Designing a minibinder against an Acinetobacter phage tail protein

A phenylalanine on one of the target's strands stands out at this site, with lysines just before it and small nonpolar side chains nearby. The target is a phage tail protein from Acinetobacter, possibly a single domain of it, and the binder is a 67-residue minibinder. Every structure and outcome here is a model prediction, and experiments might show otherwise.

Target sequence: MAIQTINIGNNANDGAGDPARSAFNKINQNFTNNNHAASRLVGTAAGNVMEVGAFGVGKSILLGSQKLSTLRGNGNAFYWQNNGSSISSAGDYPDDNSQAIINLDLNDSTDACAQLSITHNSDFYVRSVNWNVNTFQPWRKILSSKNTTVDANGFIKSASPVVKLFADKIEPNDEAAEQNITFEKLDVGHYLLKGTSGFATEGWYIETPKDANGNILFAVIYQQLENKDIEIKTFKKKFDVESASIIADLDNPVDISTGRWIDIRLQEIPKPVPEMPVVTENDPE

Starting binder: SDEEAEDAAFHQQFLRAFGIDPNGELARQILAGEADEELDEDSVLTNAEYLQQYQDFMAEFRERRRQ

Structure prediction before any mutation:
């Protein structure tokens, strides 16, 4: 039913316009026409007009202490959570960091849904209700450039703990940062990394800077101490007549070149398998 | 002579061990026996230090040959 146009005539009082009763009837029809916003309530029920923030659209909804499983049947919506105690007590989040949650219906006849979590550190997780068993599957972490690396054969694999050693600092990656490594410069060209898991036992474990032609810039002597601390010493290069090769000039220590670093790959520490929640996805109503 | 061939072989071994371009400026300075104090952006040795190492080890190599 189309919007009714009130005829106001051509000029004031020309007698060509709608009578008052007819004009008000058109107004009533316009306010009761379900095809137009004027006839609709503001709300989230079918046939309503939504405000900013309805279902988290335009302004995301803060999750309280509720489990993420309670979002089943609530429709497509956007949420956020930043409280560690709320995350812990709910028990069904994929990560303990601040995160955005997206809940998505899987159909229109059940409360089956899929959930996506995106943390403030750009980690991504997904889970879905398996329709046949009516329970959430475990959270799965999505692989990205943050948590993968490319090996020497071009294969993608999970990132390992790596530390960049500079003359004045270290830069651990996310995996290495979990070890709480500390750096000490003992002297020119003499560095100590404390609290490491030690060198990786498979594959590469140290990469030293090279020029564009693949020649080393300085000589490196390294060792793992009994407590798994890593000691690095760097020296000028010298030619050894006996071996016809480059050796460390032990009398001439030198710092790692400015803007360069040594890459150190550490031993992966096995992580405990996370315990799965024991309760069903329909709990707790 | 046999000595000249040995010196040339040692010269090439020295250049290869350090990764010195045999057609580059440093190699030219080493052959000339005159080097500047230039330090390449990534190098921890100056051209003069490379030349000094070459001269010291050529002298040692020649001394070992005499014995």
């Amino acid at each position: 039913m189309a919007i009714q146009t009130i005829n106001i005539g051509n000029n004031a009082n020309d007698g060509a316009g709608d009578p008052a009763r007819s004009a008000f009837n058109k107004i009533n029809q316009n306010f009761t026409n379900n095809n137009h916003a004027a006839s609709r309530l503001v709300g989230t029920a079918a046939g309503n007009v939504m405000e900013v923030g309805a279902f988290g659209v335009g302004k995301s909804i803060l999750l309280g202490s509720q489990k993420l499983s309670t979002l089943r049947g609530n429709g497509n919506a956007f949420y956020w959570q930043n409280n560690g105690s709320s995350i812990s007590s709910a028990g069904d989040y994929p990560d303990d960091n601040s995160q955005a949650i997206i809940n998505l219906d899987l159909n229109d006849s059940t409360d089956a849904c899929a959930q996506l979590s995106i943390t403030h550190n750009s980690d991504f997780y997904v889970r879905s209700v398996n329709w046949n068993v009516n329970t959430f599957q475990p959270w799965r972490k999505i692989l990205s450039s943050k948590n993968t690396t490319v090996d020497a054969n071009g294969f993608i694999k999970s990132a390992s703990p790596v530390v960049k050693l500079f003359a004045d600092k270290i830069e651990p990656n996310d995996e290495a940062a979990e070890q709480n490594i500390t750096f000490e410069k003992l002297d020119v060209g003499h560095y100590l990394l404390k609290g490491t898991s030690g060198f990786a036992t498979e594959g590469w474990y140290i990469e030293t800077p090279k020029d564009a032609n693949g020649n080393i810039l300085f000589a490196v002597i390294y060792q793992q101490l009994e407590n798994k601390d890593i000691e690095i010493k760097t020296f000028k290069k010298k030619f050894d007549v006996e071996s016809a090769s480059i050796i460390a000039d032990l009398d001439n220590p030198v710092d790692i070149s400015t803007g360069r670093w040594i890459d150190i790959r550490l031993q992966e520490i096995p992580k405990p398998v996370p315990e799965m929640p024991v309760v069903t996805e329909n709990d707790p109503e | 002579s046999d000595e000249e061939a040995e010196d040339a072989a040692f010269h090439q071994q020295f250049l290869r061990a350090f990764g010195i371009d045999p057609n580059g400026e440093l190699a030219r300075q080493i052959l000339a026996g005159e080097a500047d104090e230039e330090l390449d952006e990534d190098s921890v040795l100056t051209n003069a230090e490379y030349l000094q190492q070459y001269q010291d080890f050529m002298a040692e190599f020649r001394e070992r040959r005499r014995q």

That phenylalanine is the target's Phe239, and the binder's first and third helices both meet it. Each round makes one substitution in the incumbent, the best design so far.

Q: Compare the Q53R variant with the incumbent: which is predicted to bind more tightly?

A: The incumbent. The binder's Gln53, in helix 3, hydrogen-bonds to the backbone of target Lys237 and Phe239. With arginine, the complex cannot be modelled reliably. A longer, positive side chain probably suits neither that geometry nor the neighbouring lysines.

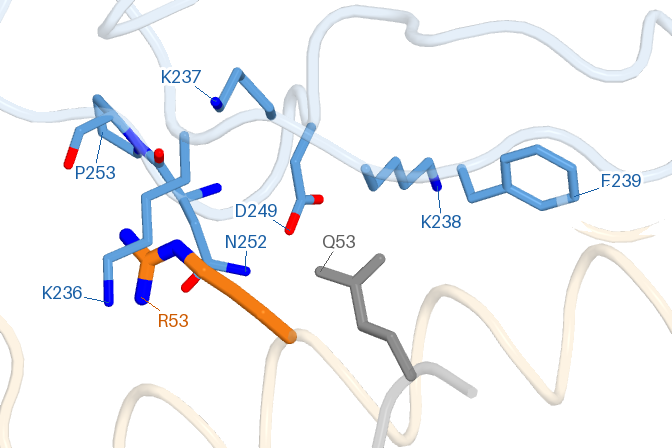
Q53R laid onto the incumbent's pose, with the old side chain in gray, the new one in orange and target residues, including Lys237 and Phe239, in blue. In every panel, a dashed line is a polar contact in that particular model; the text goes by what most predictions agree on, which may be fewer bonds.

Q: Should Q53N be avoided?

A: Yes, predicted binding drops, and the binder's placement becomes uncertain. Asparagine keeps the amide but is one carbon shorter, so it may fail to reach the target's backbone.

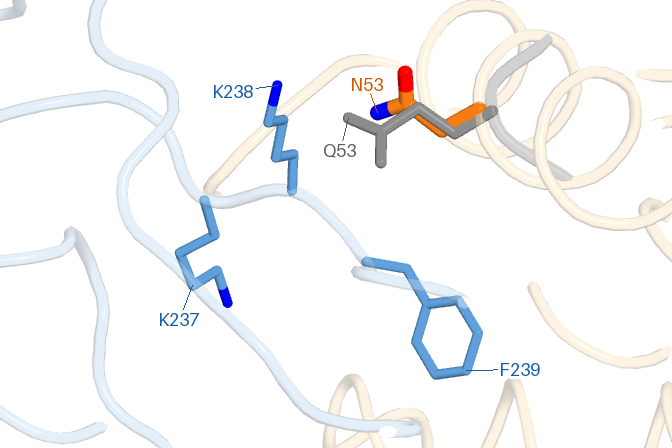
Q53N laid onto the incumbent's pose, beside target Lys237, Lys238 and Phe239.

Q: Does F18M hurt or help predicted binding?

A: Neither, and the incumbent stays. The binder's Phe18, in helix 1, rests against target Lys237, Lys238, Phe239 and Ile246. Methionine keeps the packing with Phe239 and Ile246 and makes a backbone hydrogen bond with Lys237. Meanwhile, binder Tyr50 gains contact with Lys237 and binder Ala17 loses Ile246. A flexible hydrophobic chain apparently can stand in for the ring.

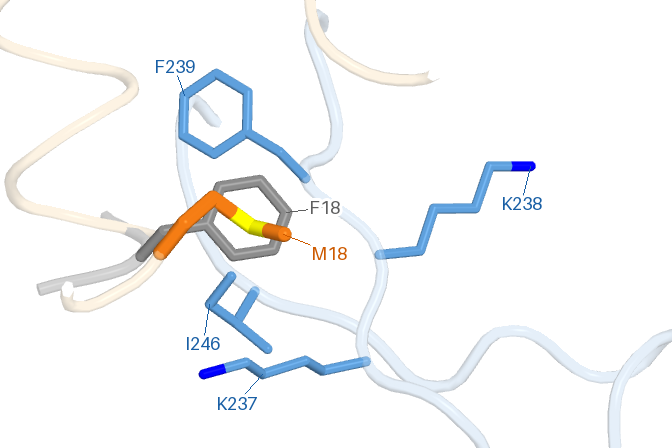
F18M with target Lys237, Lys238, Phe239 and Ile246.

Q: Choose one label for the predicted effect of D42K: beneficial, detrimental or neutral.

A: Detrimental. Asp42, in a binder loop, lies against target Leu217 and forms a salt bridge with Arg260. Lysine yields no dependable model of the complex, plausibly because reversing the charge turns attraction into repulsion.

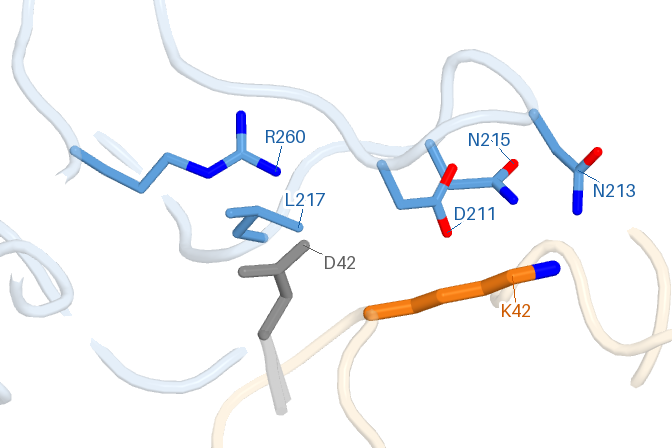
D42K laid onto the incumbent's pose, near target Leu217 and Arg260.

Q: Is the L45E variant predicted to be a stronger or weaker binder than the incumbent?

A: Weaker. Leu45, in the same binder loop, leans on target Lys236. Glutamate might seem a natural partner for lysine, yet the variant finds no convincing placement. Leucine probably serves to cover the nonpolar stem of the lysine, which a charged group does poorly.

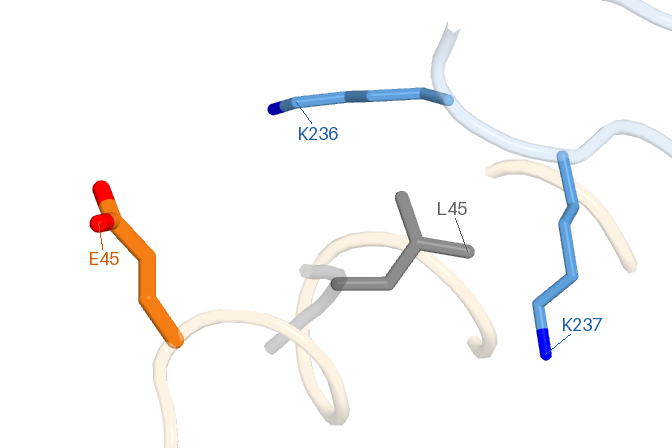
L45E laid onto the incumbent's pose, beside target Lys236 and Lys237.

Q: Between the L39A variant and the incumbent, which is expected to hold the target more tightly?

A: The variant, which becomes the incumbent. Neither leucine nor alanine at this binder loop position touches the target consistently. Elsewhere, binder Gln13 gains contact with target Ala244, and binder Glu60 with Val241. The effect looks indirect, and the contacts do not reveal how it arises.

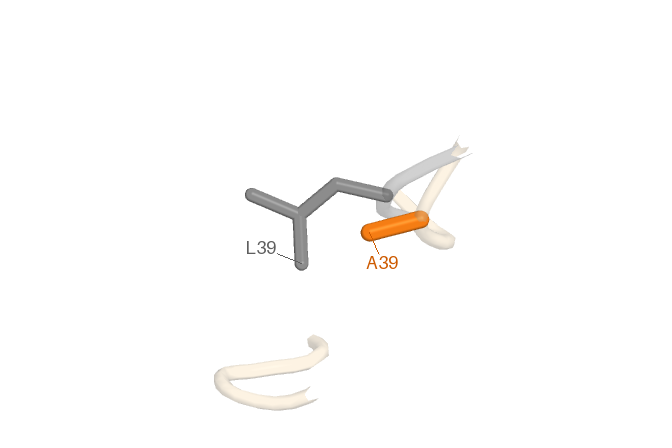
L39A, with no target residue close enough to be drawn.

Q: Should F18Y be avoided?

A: Yes, predicted binding falls sharply, and no trustworthy pose emerges. Tyrosine adds only a hydroxyl to binder Phe18, but the space beside target Phe239 and Ile246 may offer that group neither room nor a partner. The tolerated methionine brings no such polar tip.

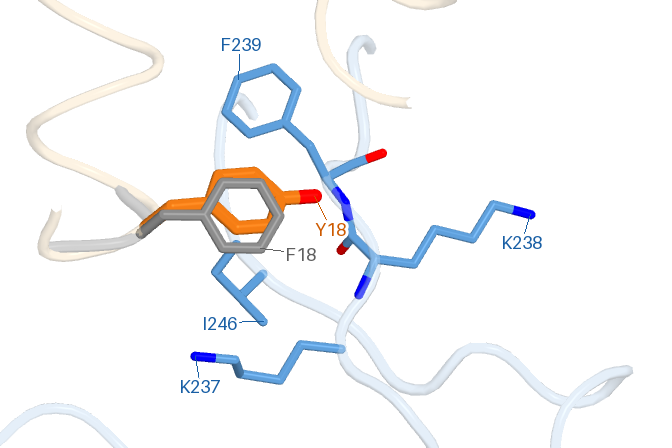
F18Y laid onto the incumbent's pose, among target Lys237, Lys238, Phe239 and Ile246.

Q: Say whether R64Y hurts or helps predicted binding.

A: It hurts. The binder's Arg64, near the end of helix 3, lies against target Glu242 and forms a salt bridge with it. With tyrosine, the docking is uncertain. The lost charge may contribute, but so may the rigid ring that replaces a flexible chain.

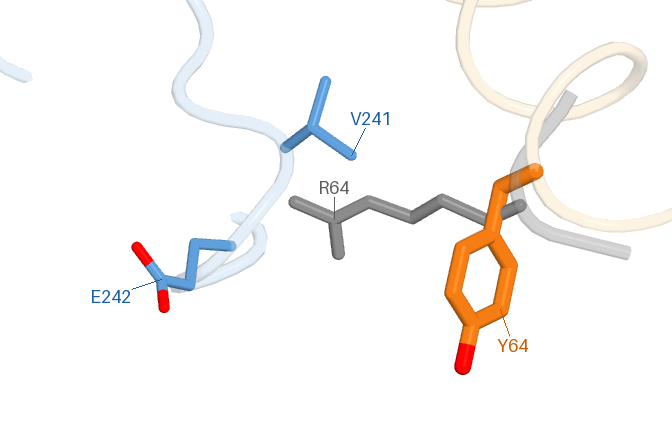
R64Y near target Val241 and Glu242.

Q: Is E49L predicted to be beneficial, detrimental or neutral?

A: Strongly detrimental. The binder's Glu49, in helix 3, forms a salt bridge with target Lys236, and leucine leaves the model without a settled complex. The lysine seems to need an acidic partner here for its charged tip, alongside the nonpolar cover from binder Leu45.

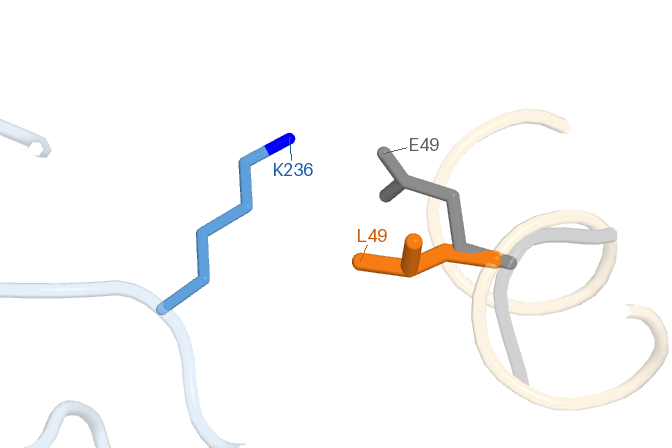
E49L laid onto the incumbent's pose, beside target Lys236.

Q: Is the Q13V variant expected to bind more strongly or more weakly than the incumbent?

A: More strongly, so it takes over, carrying L39A with it. The binder's Gln13, in helix 1, touches target Ala244, whereas valine packs against Phe239. A compact hydrophobic side chain likely makes a better neighbour for that ring than a polar amide does.

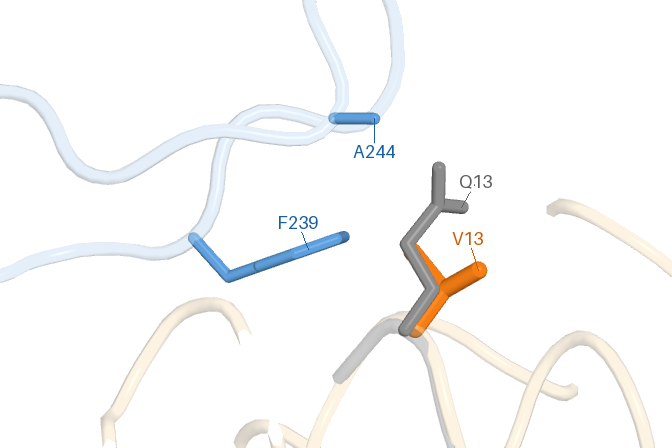
Q13V with target Phe239 and Ala244.

Q: Compare the F14R variant with the incumbent: which has the tighter predicted binding?

A: The incumbent, by a wide margin. The binder's Phe14, also in helix 1, sits against target Phe239. With arginine, no reliable binding arrangement appears. Placing a charge in this nonpolar cluster is probably costly.

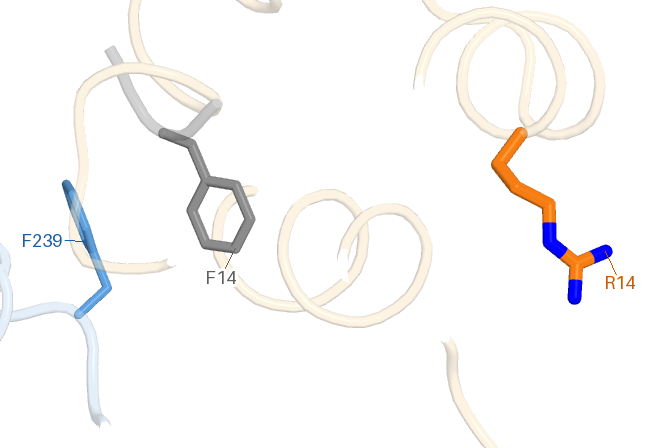
F14R laid onto the incumbent's pose, beside target Phe239.

Q: Should Y50L be avoided?

A: Yes, modelled binding declines. The binder's Tyr50, in helix 3, only grazes target Lys237, and leucine makes no lasting contact. The backbone hydrogen bond from binder Gly19 to target Asn215 also disappears. Such peripheral contacts are a thin explanation, and tyrosine may also support the binder's own shape.

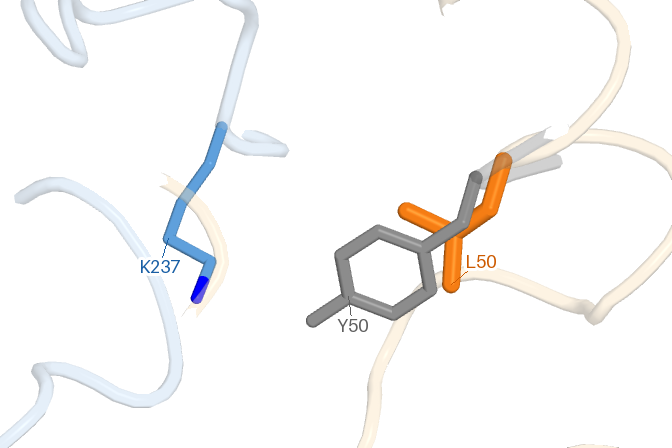
Y50L near target Lys237.

Q: Does F18N hurt or help in the prediction?

A: It hurts badly. Small, polar asparagine replaces the binder ring that spans target Lys237 to Phe239 and reaches Ile246, and the pose is no longer well defined. Taken with methionine and tyrosine, this suggests that position 18 needs nonpolar bulk without a polar end.

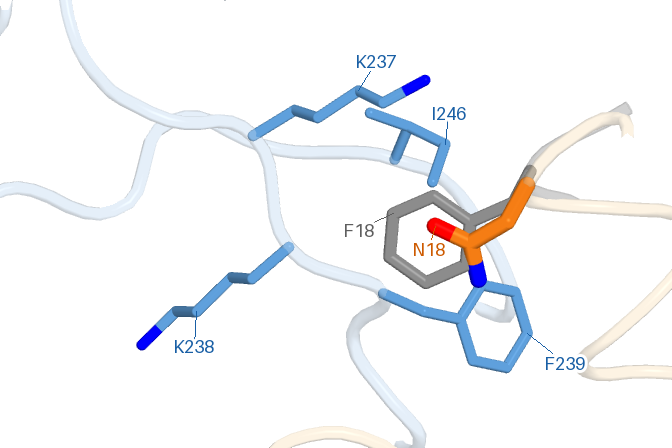
F18N among target Lys237, Lys238, Phe239 and Ile246.

Q: Which label fits the computed effect of L45H: beneficial, detrimental or neutral?

A: Detrimental. Histidine keeps binder Leu45's contact with target Lys236, reaches Lys237 as well and hydrogen-bonds to its backbone. Binder Gln53 also gains contact with Lys238, and binder Arg64 with Val241. However, binder Phe14 leaves Phe239, Gln53 loses its hydrogen bond to the Phe239 backbone, and the bond from binder Gly19 to Asn215 goes. The new contacts appear not to repay the disruption around Phe239.

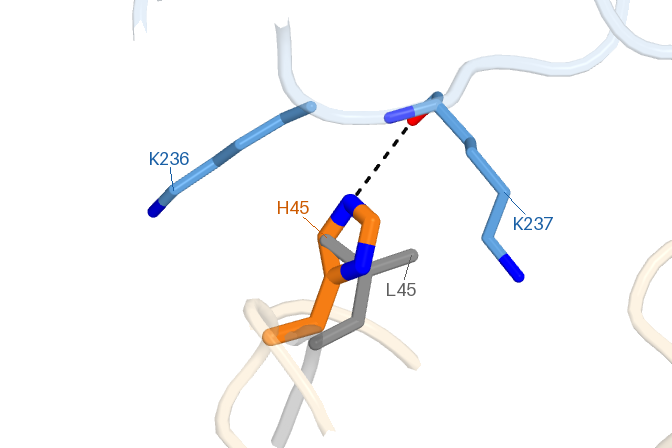
L45H with target Lys236 and Lys237.

Q: Is the Q53Y variant predicted to be a stronger or weaker binder than the incumbent?

A: Far weaker, with no credible docking. A bulky ring is unlikely to reproduce binder Gln53's hydrogen bonds to the backbone of target Lys237 and Phe239. Since arginine and asparagine also lose ground, both glutamine's length and its amide seem to matter.

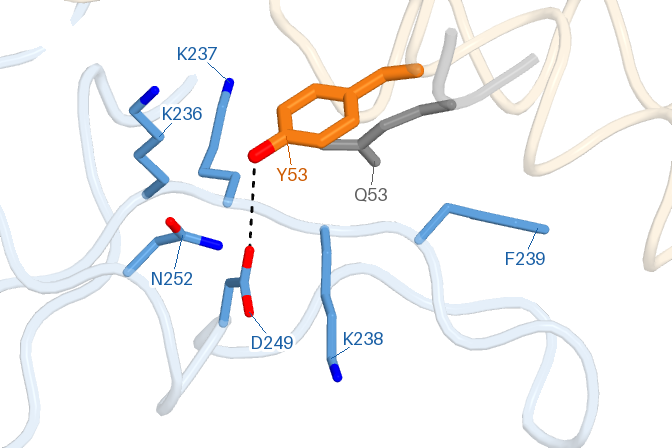
Q53Y laid onto the incumbent's pose, near target Lys237, Lys238 and Phe239.

Q: Set the F57S variant against the incumbent: which is predicted to bind more tightly?

A: The variant, by a large margin, and it becomes the incumbent. The binder's Phe57, in helix 3, packs against target Phe239 and Val241, which serine only brushes. Binder Phe10 now engages both, so removing one ring may let another settle in. The gain comes despite losing the bond from binder Gly19 to Asn215 and the salt bridge from binder Arg64 to Glu242. That bridge is therefore dispensable here, and its loss alone may not explain R64Y.

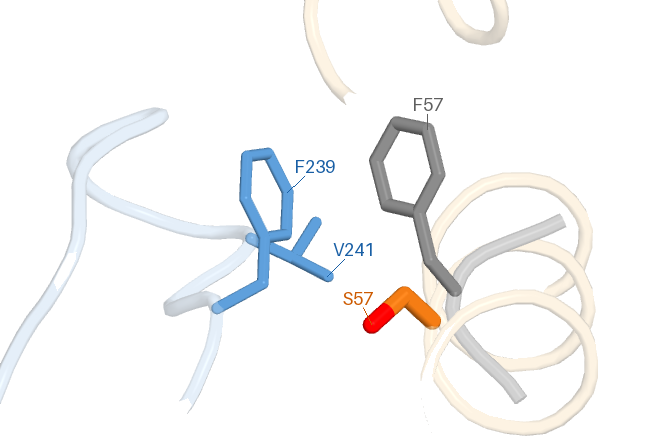
F57S with target Phe239 and Val241.

The best design overall is Q13V/L39A/F57S. Its predicted binding is far better than that of the starting binder, and its interface is modelled with confidence.

Final binder: SDEEAEDAAFHQVFLRAFGIDPNGELARQILAGEADEEADEDSVLTNAEYLQQYQDSMAEFRERRRQ

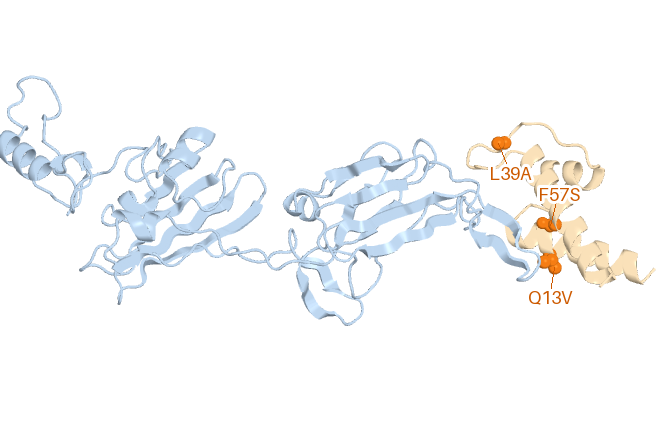
The final complex, with the target in pale blue, the binder in pale orange and the Q13V/L39A/F57S side chains as orange spheres.

What does this target want from a binder? The predictions favor a nonpolar cradle for its Phe239, built from binder Phe10, Val13, Phe14, Ala17 and Phe18 and extending to target Val241 and Ile246. Methionine is tolerated at position 18. Small side chains are preferred to the original ones at positions 57 and 39, with serine and alanine the tested choices.

Around that cradle, the predictions favor binder Gln53 to pair with the backbone of target Lys237 and Phe239, and acidic residues at binder positions 42 and 49 to meet Arg260 and Lys236. Binder Leu45, joined by Val44, supplies nonpolar cover for Lys236, and Tyr50 and Arg64 fare better than their tested replacements. The models weigh against charged or polar groups at binder positions 14, 18 and 45, against removing either acidic partner, and against changing the length or chemistry of Gln53.